The binder, a nanobody, covered a mixed surface on a bacterial ASCH domain-containing protein. It took in a helix carrying acidic and nonpolar side chains, a short stretch of strand, and several neighboring loops.

Target sequence: MIALSIRQPWAWLILNAGKDIENRDWKTPYRGPCLIHASKSATKQDYQDAIDFINCRLDHPIIEVPPIDQFDRGGIVGMVDIVGCTDTSDSPWFVGDYGFVLRNPKPLPFTPYKGRLGFFNVPEIKP

Starting nanobody: QVQLQESGGGLVQAGGSLRLSCAASGRTFGIYNMGWFRQAPGKEREFVAAINKKEGSTNYADSVKGRFTISRDNAKNTVYLQMNSLKPEDTAVYYCAAPWMRSSSDVKIYWGQGTQVTVSS

Predicted starting complex, target first:
Amino acid sequence: MIALSIRQPWAWLILNAGKDIENRDWKTPYRGPCLIHASKSATKQDYQDAIDFINCRLDHPIIEVPPIDQFDRGGIVGMVDIVGCTDTSDSPWFVGDYGFVLRNPKPLPFTPYKGRLGFFNVPEIKP
Amino acid sequence: QVQLQESGGGLVQAGGSLRLSCAASGRTFGIYNMGWFRQAPGKEREFVAAINKKEGSTNYADSVKGRFTISRDNAKNTVYLQMNSLKPEDTAVYYCAAPWMRSSSDVKIYWGQGTQVTVSS
Repeated sequence: MIALSIRQPWAWLILNAGKDIENRDWKTPYRGPCLIHASKSATKQDYQDAIDFINCRLDHPIIEVPPIDQFDRGGIVGMVDIVGCTDTSDSPWFVGDYGFVLRNPKPLPFTPYKGRLGFFNVPEIKP
Repeated sequence: QVQLQESGGGLVQAGGSLRLSCAASGRTFGIYNMGWFRQAPGKEREFVAAINKKEGSTNYADSVKGRFTISRDNAKNTVYLQMNSLKPEDTAVYYCAAPWMRSSSDVKIYWGQGTQVTVSS
């Protein structure tokens, strides 16, 4: 199955907090199921940047983001459907040049897996 | 890249007012969502206010609601924070912030250098 590597806590926000846009500086024609791979790397600054971004959002659910040391990292954590790719969106999650439009977030059991840049294939996990 | 320059900080007596400005310069990509944060000595940085690029909608920390007002001038790439009814507890370094997307899905926050606000009793 096709996968995409995403840093924490952004992967957690997709699966648990209704984040419906994945920001990229490149576009894709791909539509269909996509595994969410949580990147191995994380820094306190990346975590704090995500918290600060959430606080700058204008729609107002309180989001209780886990502490930085409680995220699964370096493996598959869930899946979504990619249903679009847009260069304009009213989503408060949209910041990038392009946004992959995400639906049907589904957490999966954590499976350690080496990530790669861009879309990559995880043949061990079938649709 | 993008630079954020705060101004308007200073010393003020409790009950007074200040107006902070944050001018964005460098690579002009429009005013995105922008916000103000503050950090008192020995404390974590906390959210103060934010304003949405598209709709001009605003959000405030509970501790400043009704006293502070965020606004923006898109033609000047500038965001303002009007601070009224200032309290000693508002004493902090105030930072302007703008989110920007890095490659590979990261969102980076651009920070200004900060401007000191000191509220004396």

Residues are numbered sequentially along each chain, without an antibody numbering scheme. All structures and outcomes here were computed, and none was confirmed by experiment.

At the start, framework residues F37, F47 and W111 lay against the target helix around D52, N55 and C56. From CDR3, P99, V107 and I109 gathered around the target's F53, while M101 reached the strand and loops. Each candidate was made from, and compared with, the best design so far, which I call the template.

The first candidate combined S57->Y, S104->D and D106->W, and in silico it looked like a downgrade. Binder S57 and S104 had only grazed the target's L58 and R24, and D106 had sat uncomfortably near the target's D46. Removing that repulsion might have helped, but the model could no longer place the binder with confidence, leaving no contacts to show which edit was responsible.

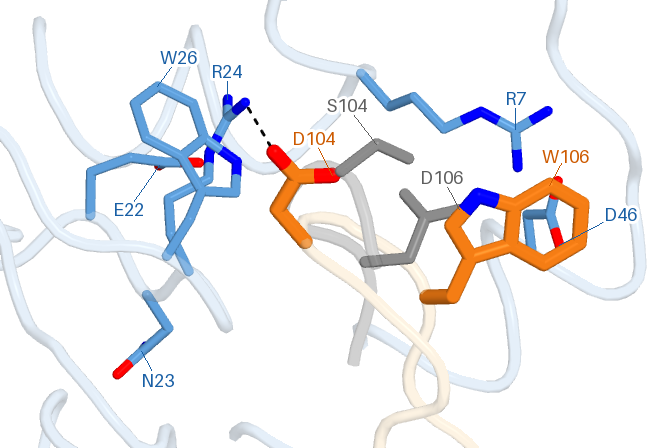
D106->W and S104->D near target R7, E22, R24 and D46, with old side chains gray, new ones orange and target residues blue. In every panel, a dashed line is a polar contact in that particular model; only those that persist from model to model count as bonds in the text.

Predicted affinity after N33->V and I109->F stood above that of the template. In CDR1, V33 leaned on the target's R57, where asparagine had found no lasting partner. I109 had touched only F53, whereas F109 spread across D49, D52, F53 and C56, suggesting that a broad ring suited this helix face. The pose shifted: binder N59 gained a hydrogen bond to the L58 backbone, K108 replaced R102 as the salt-bridge partner of the target's D46, and W111 left the target's D52. Both edits were carried forward.

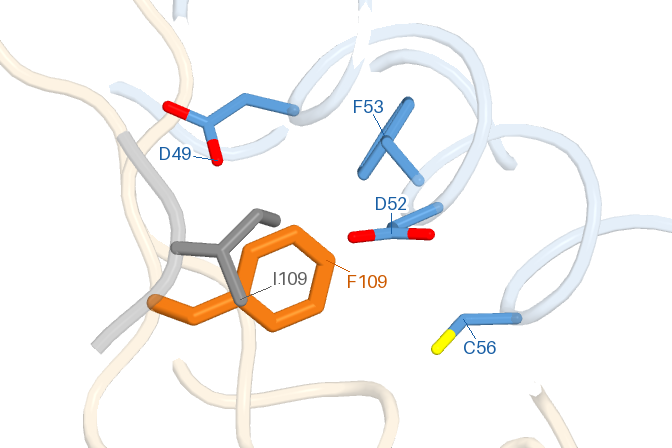
I109->F beside target D49, D52, F53 and C56.

Together, S105->K and V107->L in CDR3 disfavored binding in the model. Binder S105 had been hydrogen-bonded to the target's E22, and lysine gave that up to lie against R7, another positive side chain. L107 kept valine's contacts with the target's W10 and F53 and added D49. The lost bond or the pairing of positive charges may have outweighed that extra reach.

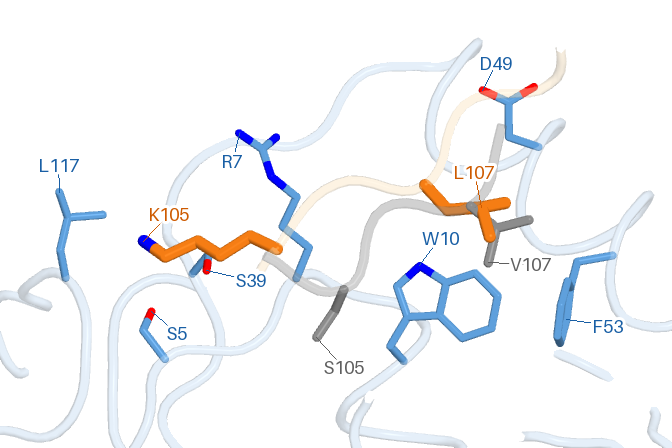
V107->L and S105->K with target R7, W10, D49 and F53.

For S103->L, S105->D and F109->S, the computed verdict was strongly unfavorable. No reliable pose emerged. Binder S103 had scarcely met the target's D25, but serine at 109 removed the ring covering the helix, and aspartate at 105 put an acid where the partner had been the target's acidic E22. Either could plausibly have unsettled the complex.

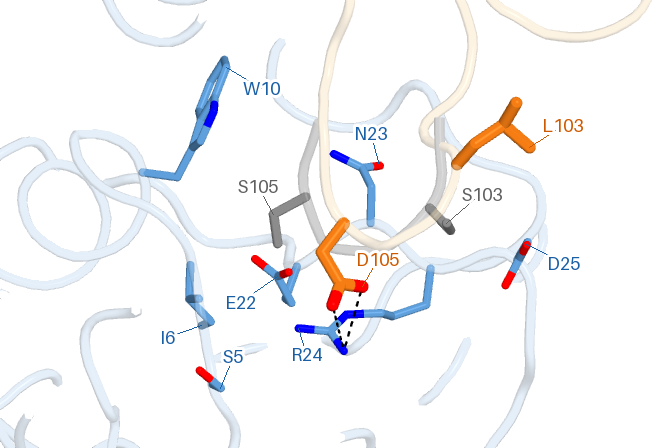
S105->D and S103->L near target E22, N23, R24 and D25.

The next candidate carried S104->D and F109->Y, which worsened predicted binding greatly. Again the binder's position was uncertain. Tyrosine adds only a hydroxyl, but that group might have fitted poorly where F109 met the target's D49, D52, F53 and C56. However, S104->D, at the edge of the target's R24, had also been in the first candidate that lost its pose, so I could not single out the tyrosine.

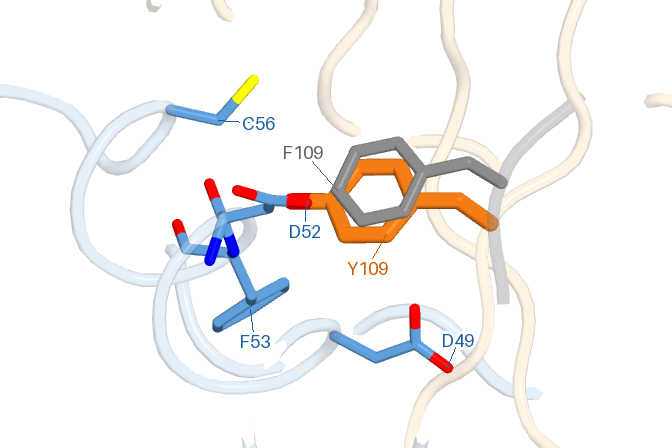
F109->Y with target D49, D52, F53 and C56.

Checked in silico, S104->G with K108->S looked like an upgrade. Glycine dropped a marginal contact with the target's R24. Binder K108 had formed salt bridges with the target's D46 and D49; S108 hydrogen-bonded to D49, and binder R102 took over both bridges. Perhaps one positive side chain served this acidic pair well enough, or glycine let the loop settle more easily. This became the template.

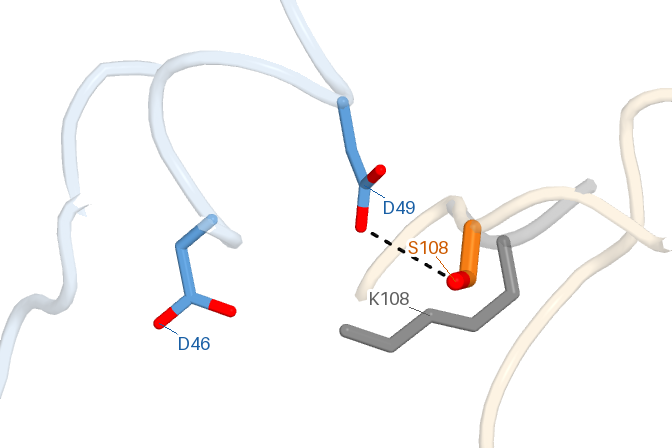
K108->S beside target D46 and D49.

With G30->R, M101->L and S105->Y, expected affinity rose above the template's. Binder G30 had only skimmed the target's V95, while R30 lay along D97 and formed a salt bridge with it. L101 kept methionine's contacts with N23, R24, D25 and G96, losing V95. S105 by now had no stable partner, and Y105 rested on the target's R7, a common pairing of ring and guanidinium. The new contacts apparently outweighed the loss of R102's bridge to D49 and the approach of binder E55 to the target's like-charged D90. All three edits were kept.

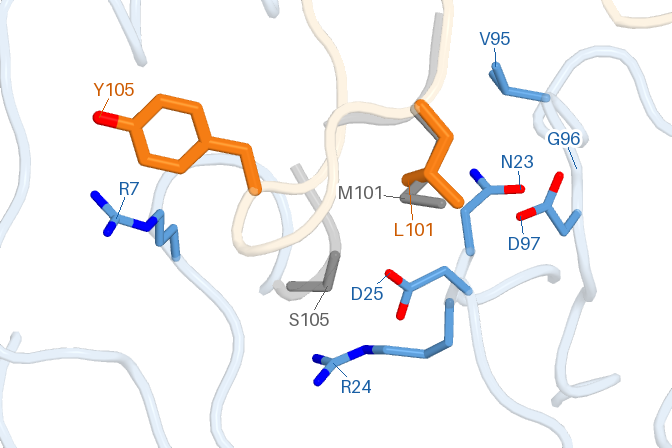
M101->L and S105->Y with target R7, N23, R24, D25, V95 and G96.

Introducing S103->R, Y105->W and V107->Y into CDR3 strongly disfavored modelled binding. The contacts did little to explain it. R103 remained at the fringe of the target's D25, W105 still lay on R7, and Y107 added V95 to valine's W10 and F53. Three larger side chains in one loop may simply have crowded it.

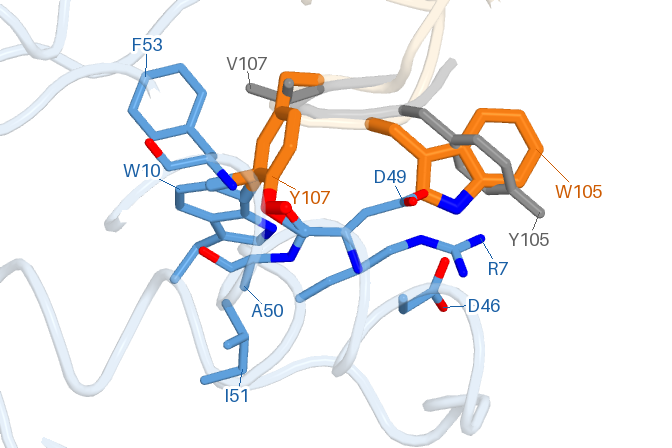
V107->Y and Y105->W near target R7, W10 and F53.

Looking at P99->A and S103->L, the predicted verdict was markedly unfavorable. Binder P99 had rested on the target's F53, and alanine lost that contact, while L103 stayed as peripheral to D25 as serine had been. Packing also loosened elsewhere, between binder R30, N59 and L101 and the target's D97, D59 and R24, respectively. Proline may have braced CDR3 as well as covering F53, though the leucine could share the blame.

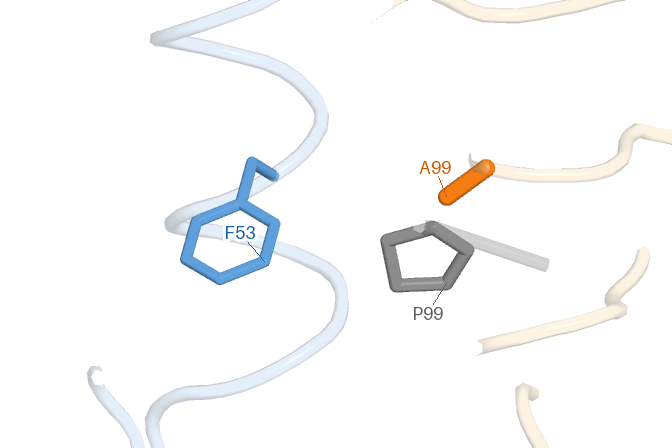
P99->A beside target F53.

Then came N52->D and D106->N, which improved computed binding. In CDR2, N52 had merely brushed the target's R57, and aspartate turned that into a salt bridge. In CDR3, D106 had been at the margin of the target's W10, whereas N106 settled against R7. The pair in effect moved a negative charge to a spot with a clear positive partner, a reasonable explanation for the gain. Both entered the template.

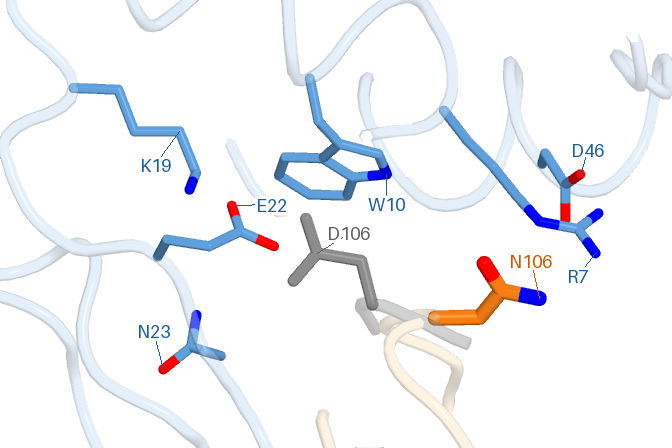
D106->N near target R7, W10 and D46.

In silico, K54->R with V107->I looked like a wash. Binder K54 had formed a salt bridge with the target's D90, but arginine instead sat near the like-charged R57. I107 added the target's V95 to W10 and F53. Binder G104 gained a backbone-to-backbone hydrogen bond with D25, while R102 lost its bridge to D46. Gains and losses may have cancelled, and the template was unchanged.

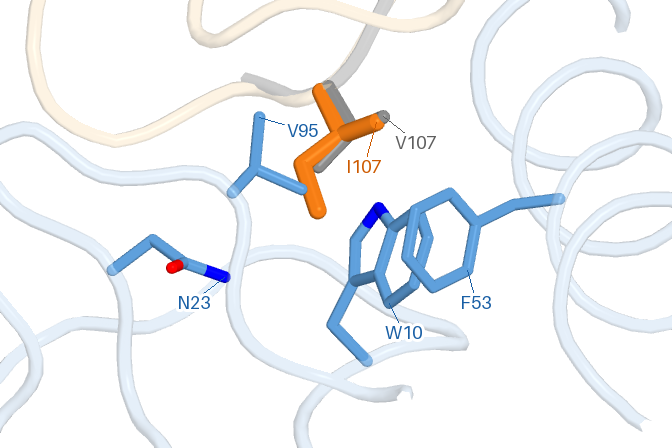
V107->I with target W10, F53 and V95.

Modelled affinity after K53->L, K54->R and W100->Y stood above that of the template. Binder R54 again exchanged the D90 bridge for proximity to the target's R57, but this time it also hydrogen-bonded to the backbone of S89. Binder position 53 had no consistent contact before or after, and Y100, like tryptophan, only grazed the target's V95. Removing the lysine might have eased the positive charge in CDR2, but the contacts did not clearly explain the gain. The three edits went forward together.

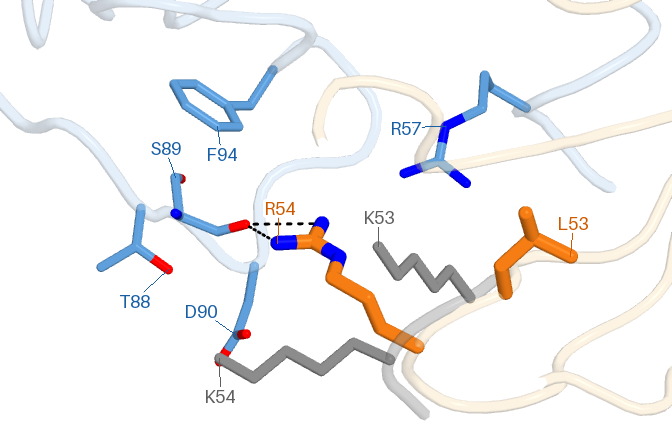
K54->R and K53->L near target R57, S89, D90 and F94.

Placing Y100->P and F109->P in CDR3 weighed heavily against predicted binding. The model found no dependable arrangement of the two proteins. Binder Y100 had made little contact with the target's V95, but F109 had covered the helix from D49 to C56. Losing that ring probably mattered, and two new prolines, which restrict the backbone and lack an amide hydrogen, could also have distorted the loop.

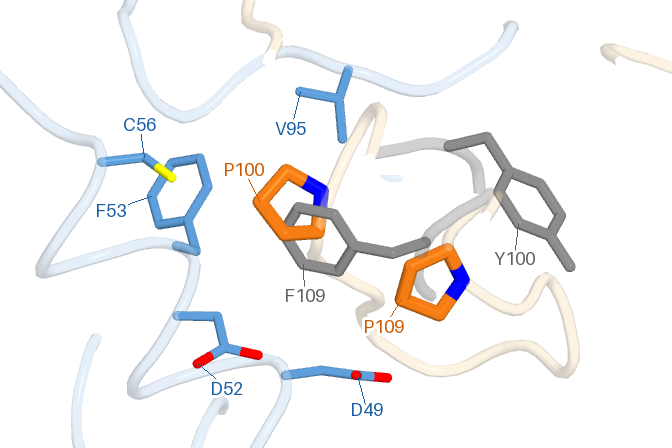
F109->P and Y100->P with target D49, D52, F53, C56 and V95.

For S103->N and V107->I, the computed verdict was neutral. Asparagine lost serine's faint contact with the target's D25, and I107 again reached V95 alongside W10 and F53. Binder N59 picked up a hydrogen bond to the L58 backbone, while L101 slipped off D25. Isoleucine thus seemed tolerated at 107, without evident benefit, and the template stayed.

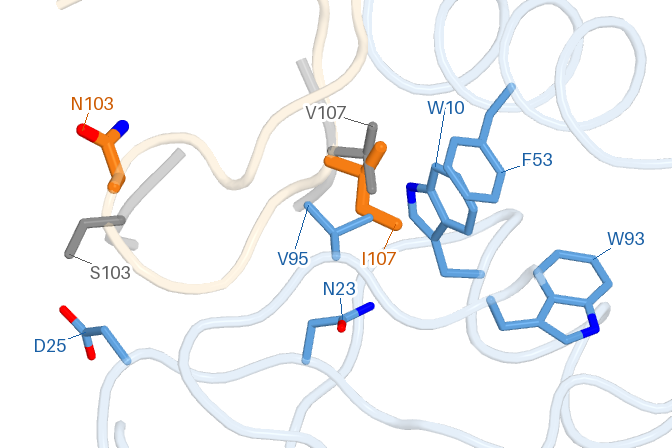
V107->I and S103->N with target W10, D25, F53 and V95.

In CDR1, R30->K and Y32->F left expected binding about where it was. K30 kept the salt bridge to the target's D97, though without arginine's additional packing, and F32 lay on F94 and V95 as tyrosine had. Binder N59 also came against the target's D59. Charge at 30 and a ring at 32 appeared to matter more than the exact residues. Neither edit was kept.

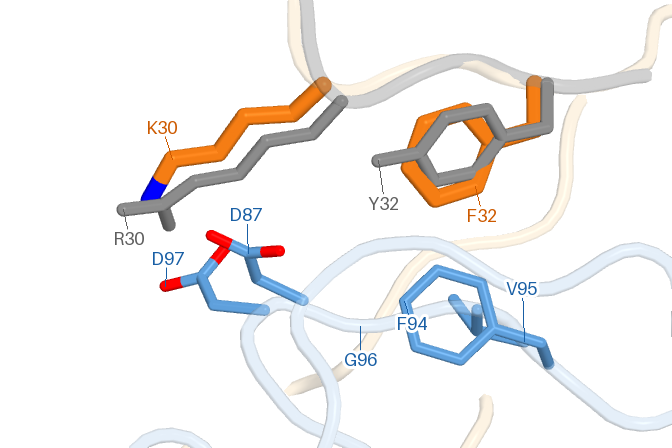
Y32->F and R30->K with target F94, V95 and D97.

Checked in silico, N59->D, L101->I and N106->F looked like a large downgrade. Binder N59 had hydrogen-bonded to the backbone of the target's C56; aspartate lost that bond and lay against the target's own D59, acid beside acid. I101, branched nearer its backbone, gave up R24 and D25 while gaining V95, and F106 lay on R7. New contacts from binder Y32 to D97 and from R54 to F94 did not compensate. I suspected the acid pairing and the lost strand contact, though neither was isolated.

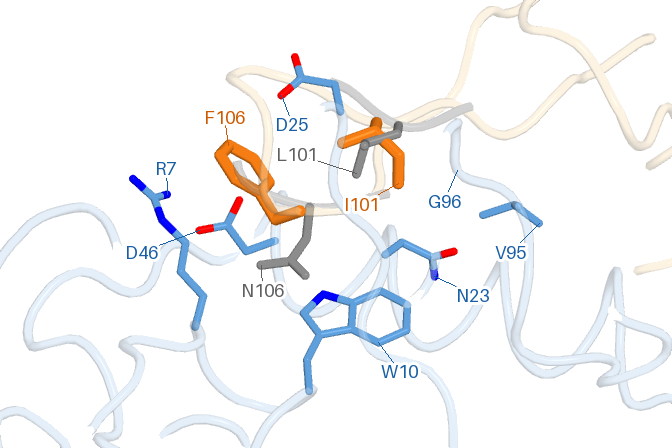
L101->I and N106->F with target R7, N23, D25, V95 and G96.

The best design overall was the template established by K53->L, K54->R and W100->Y, which also carried G30->R, N33->V, N52->D, M101->L, S104->G, S105->Y, D106->N, K108->S and I109->F. It was predicted to bind far better than the starting nanobody, with a confidently modelled interface.

Final nanobody: QVQLQESGGGLVQAGGSLRLSCAASGRTFRIYVMGWFRQAPGKEREFVAAIDLREGSTNYADSVKGRFTISRDNAKNTVYLQMNSLKPEDTAVYYCAAPYLRSGYNVSFYWGQGTQVTVSS

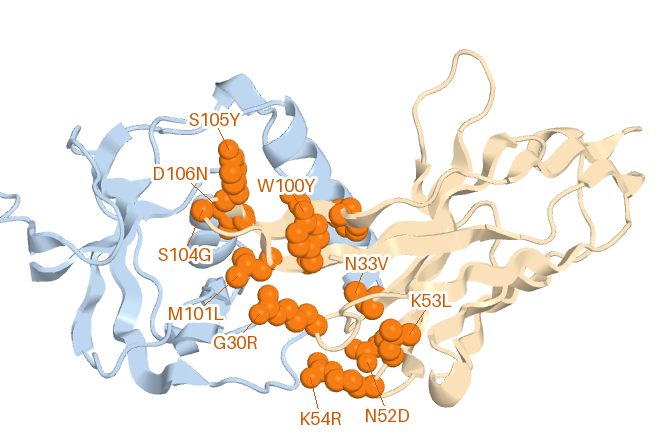
The whole final complex, with the target pale blue, the binder pale orange and side chains that differ from the start shown as orange spheres.

Taken together, the predictions favored nonpolar cover over the target helix around F53 and C56. The binder supplied it with phenylalanine at 109, proline at 99, valine or isoleucine at 107 (which also met W10), and F37, F47 and A50. Around that core, they favored leucine at 101 against the target's N23 to D25 and an aromatic ring at 32 on F94 and V95. The preferred polar contacts were a positive residue at 30 for the target's D97, aspartate at 52 for R57 with V33 alongside, and asparagine at 59 for the C56 backbone.

The predictions went against candidates that replaced binder F109 or P99, put an acid at 59, 104 or 105, or enlarged several CDR3 side chains at once. Because every candidate combined edits, these preferences remained inferences about individual positions.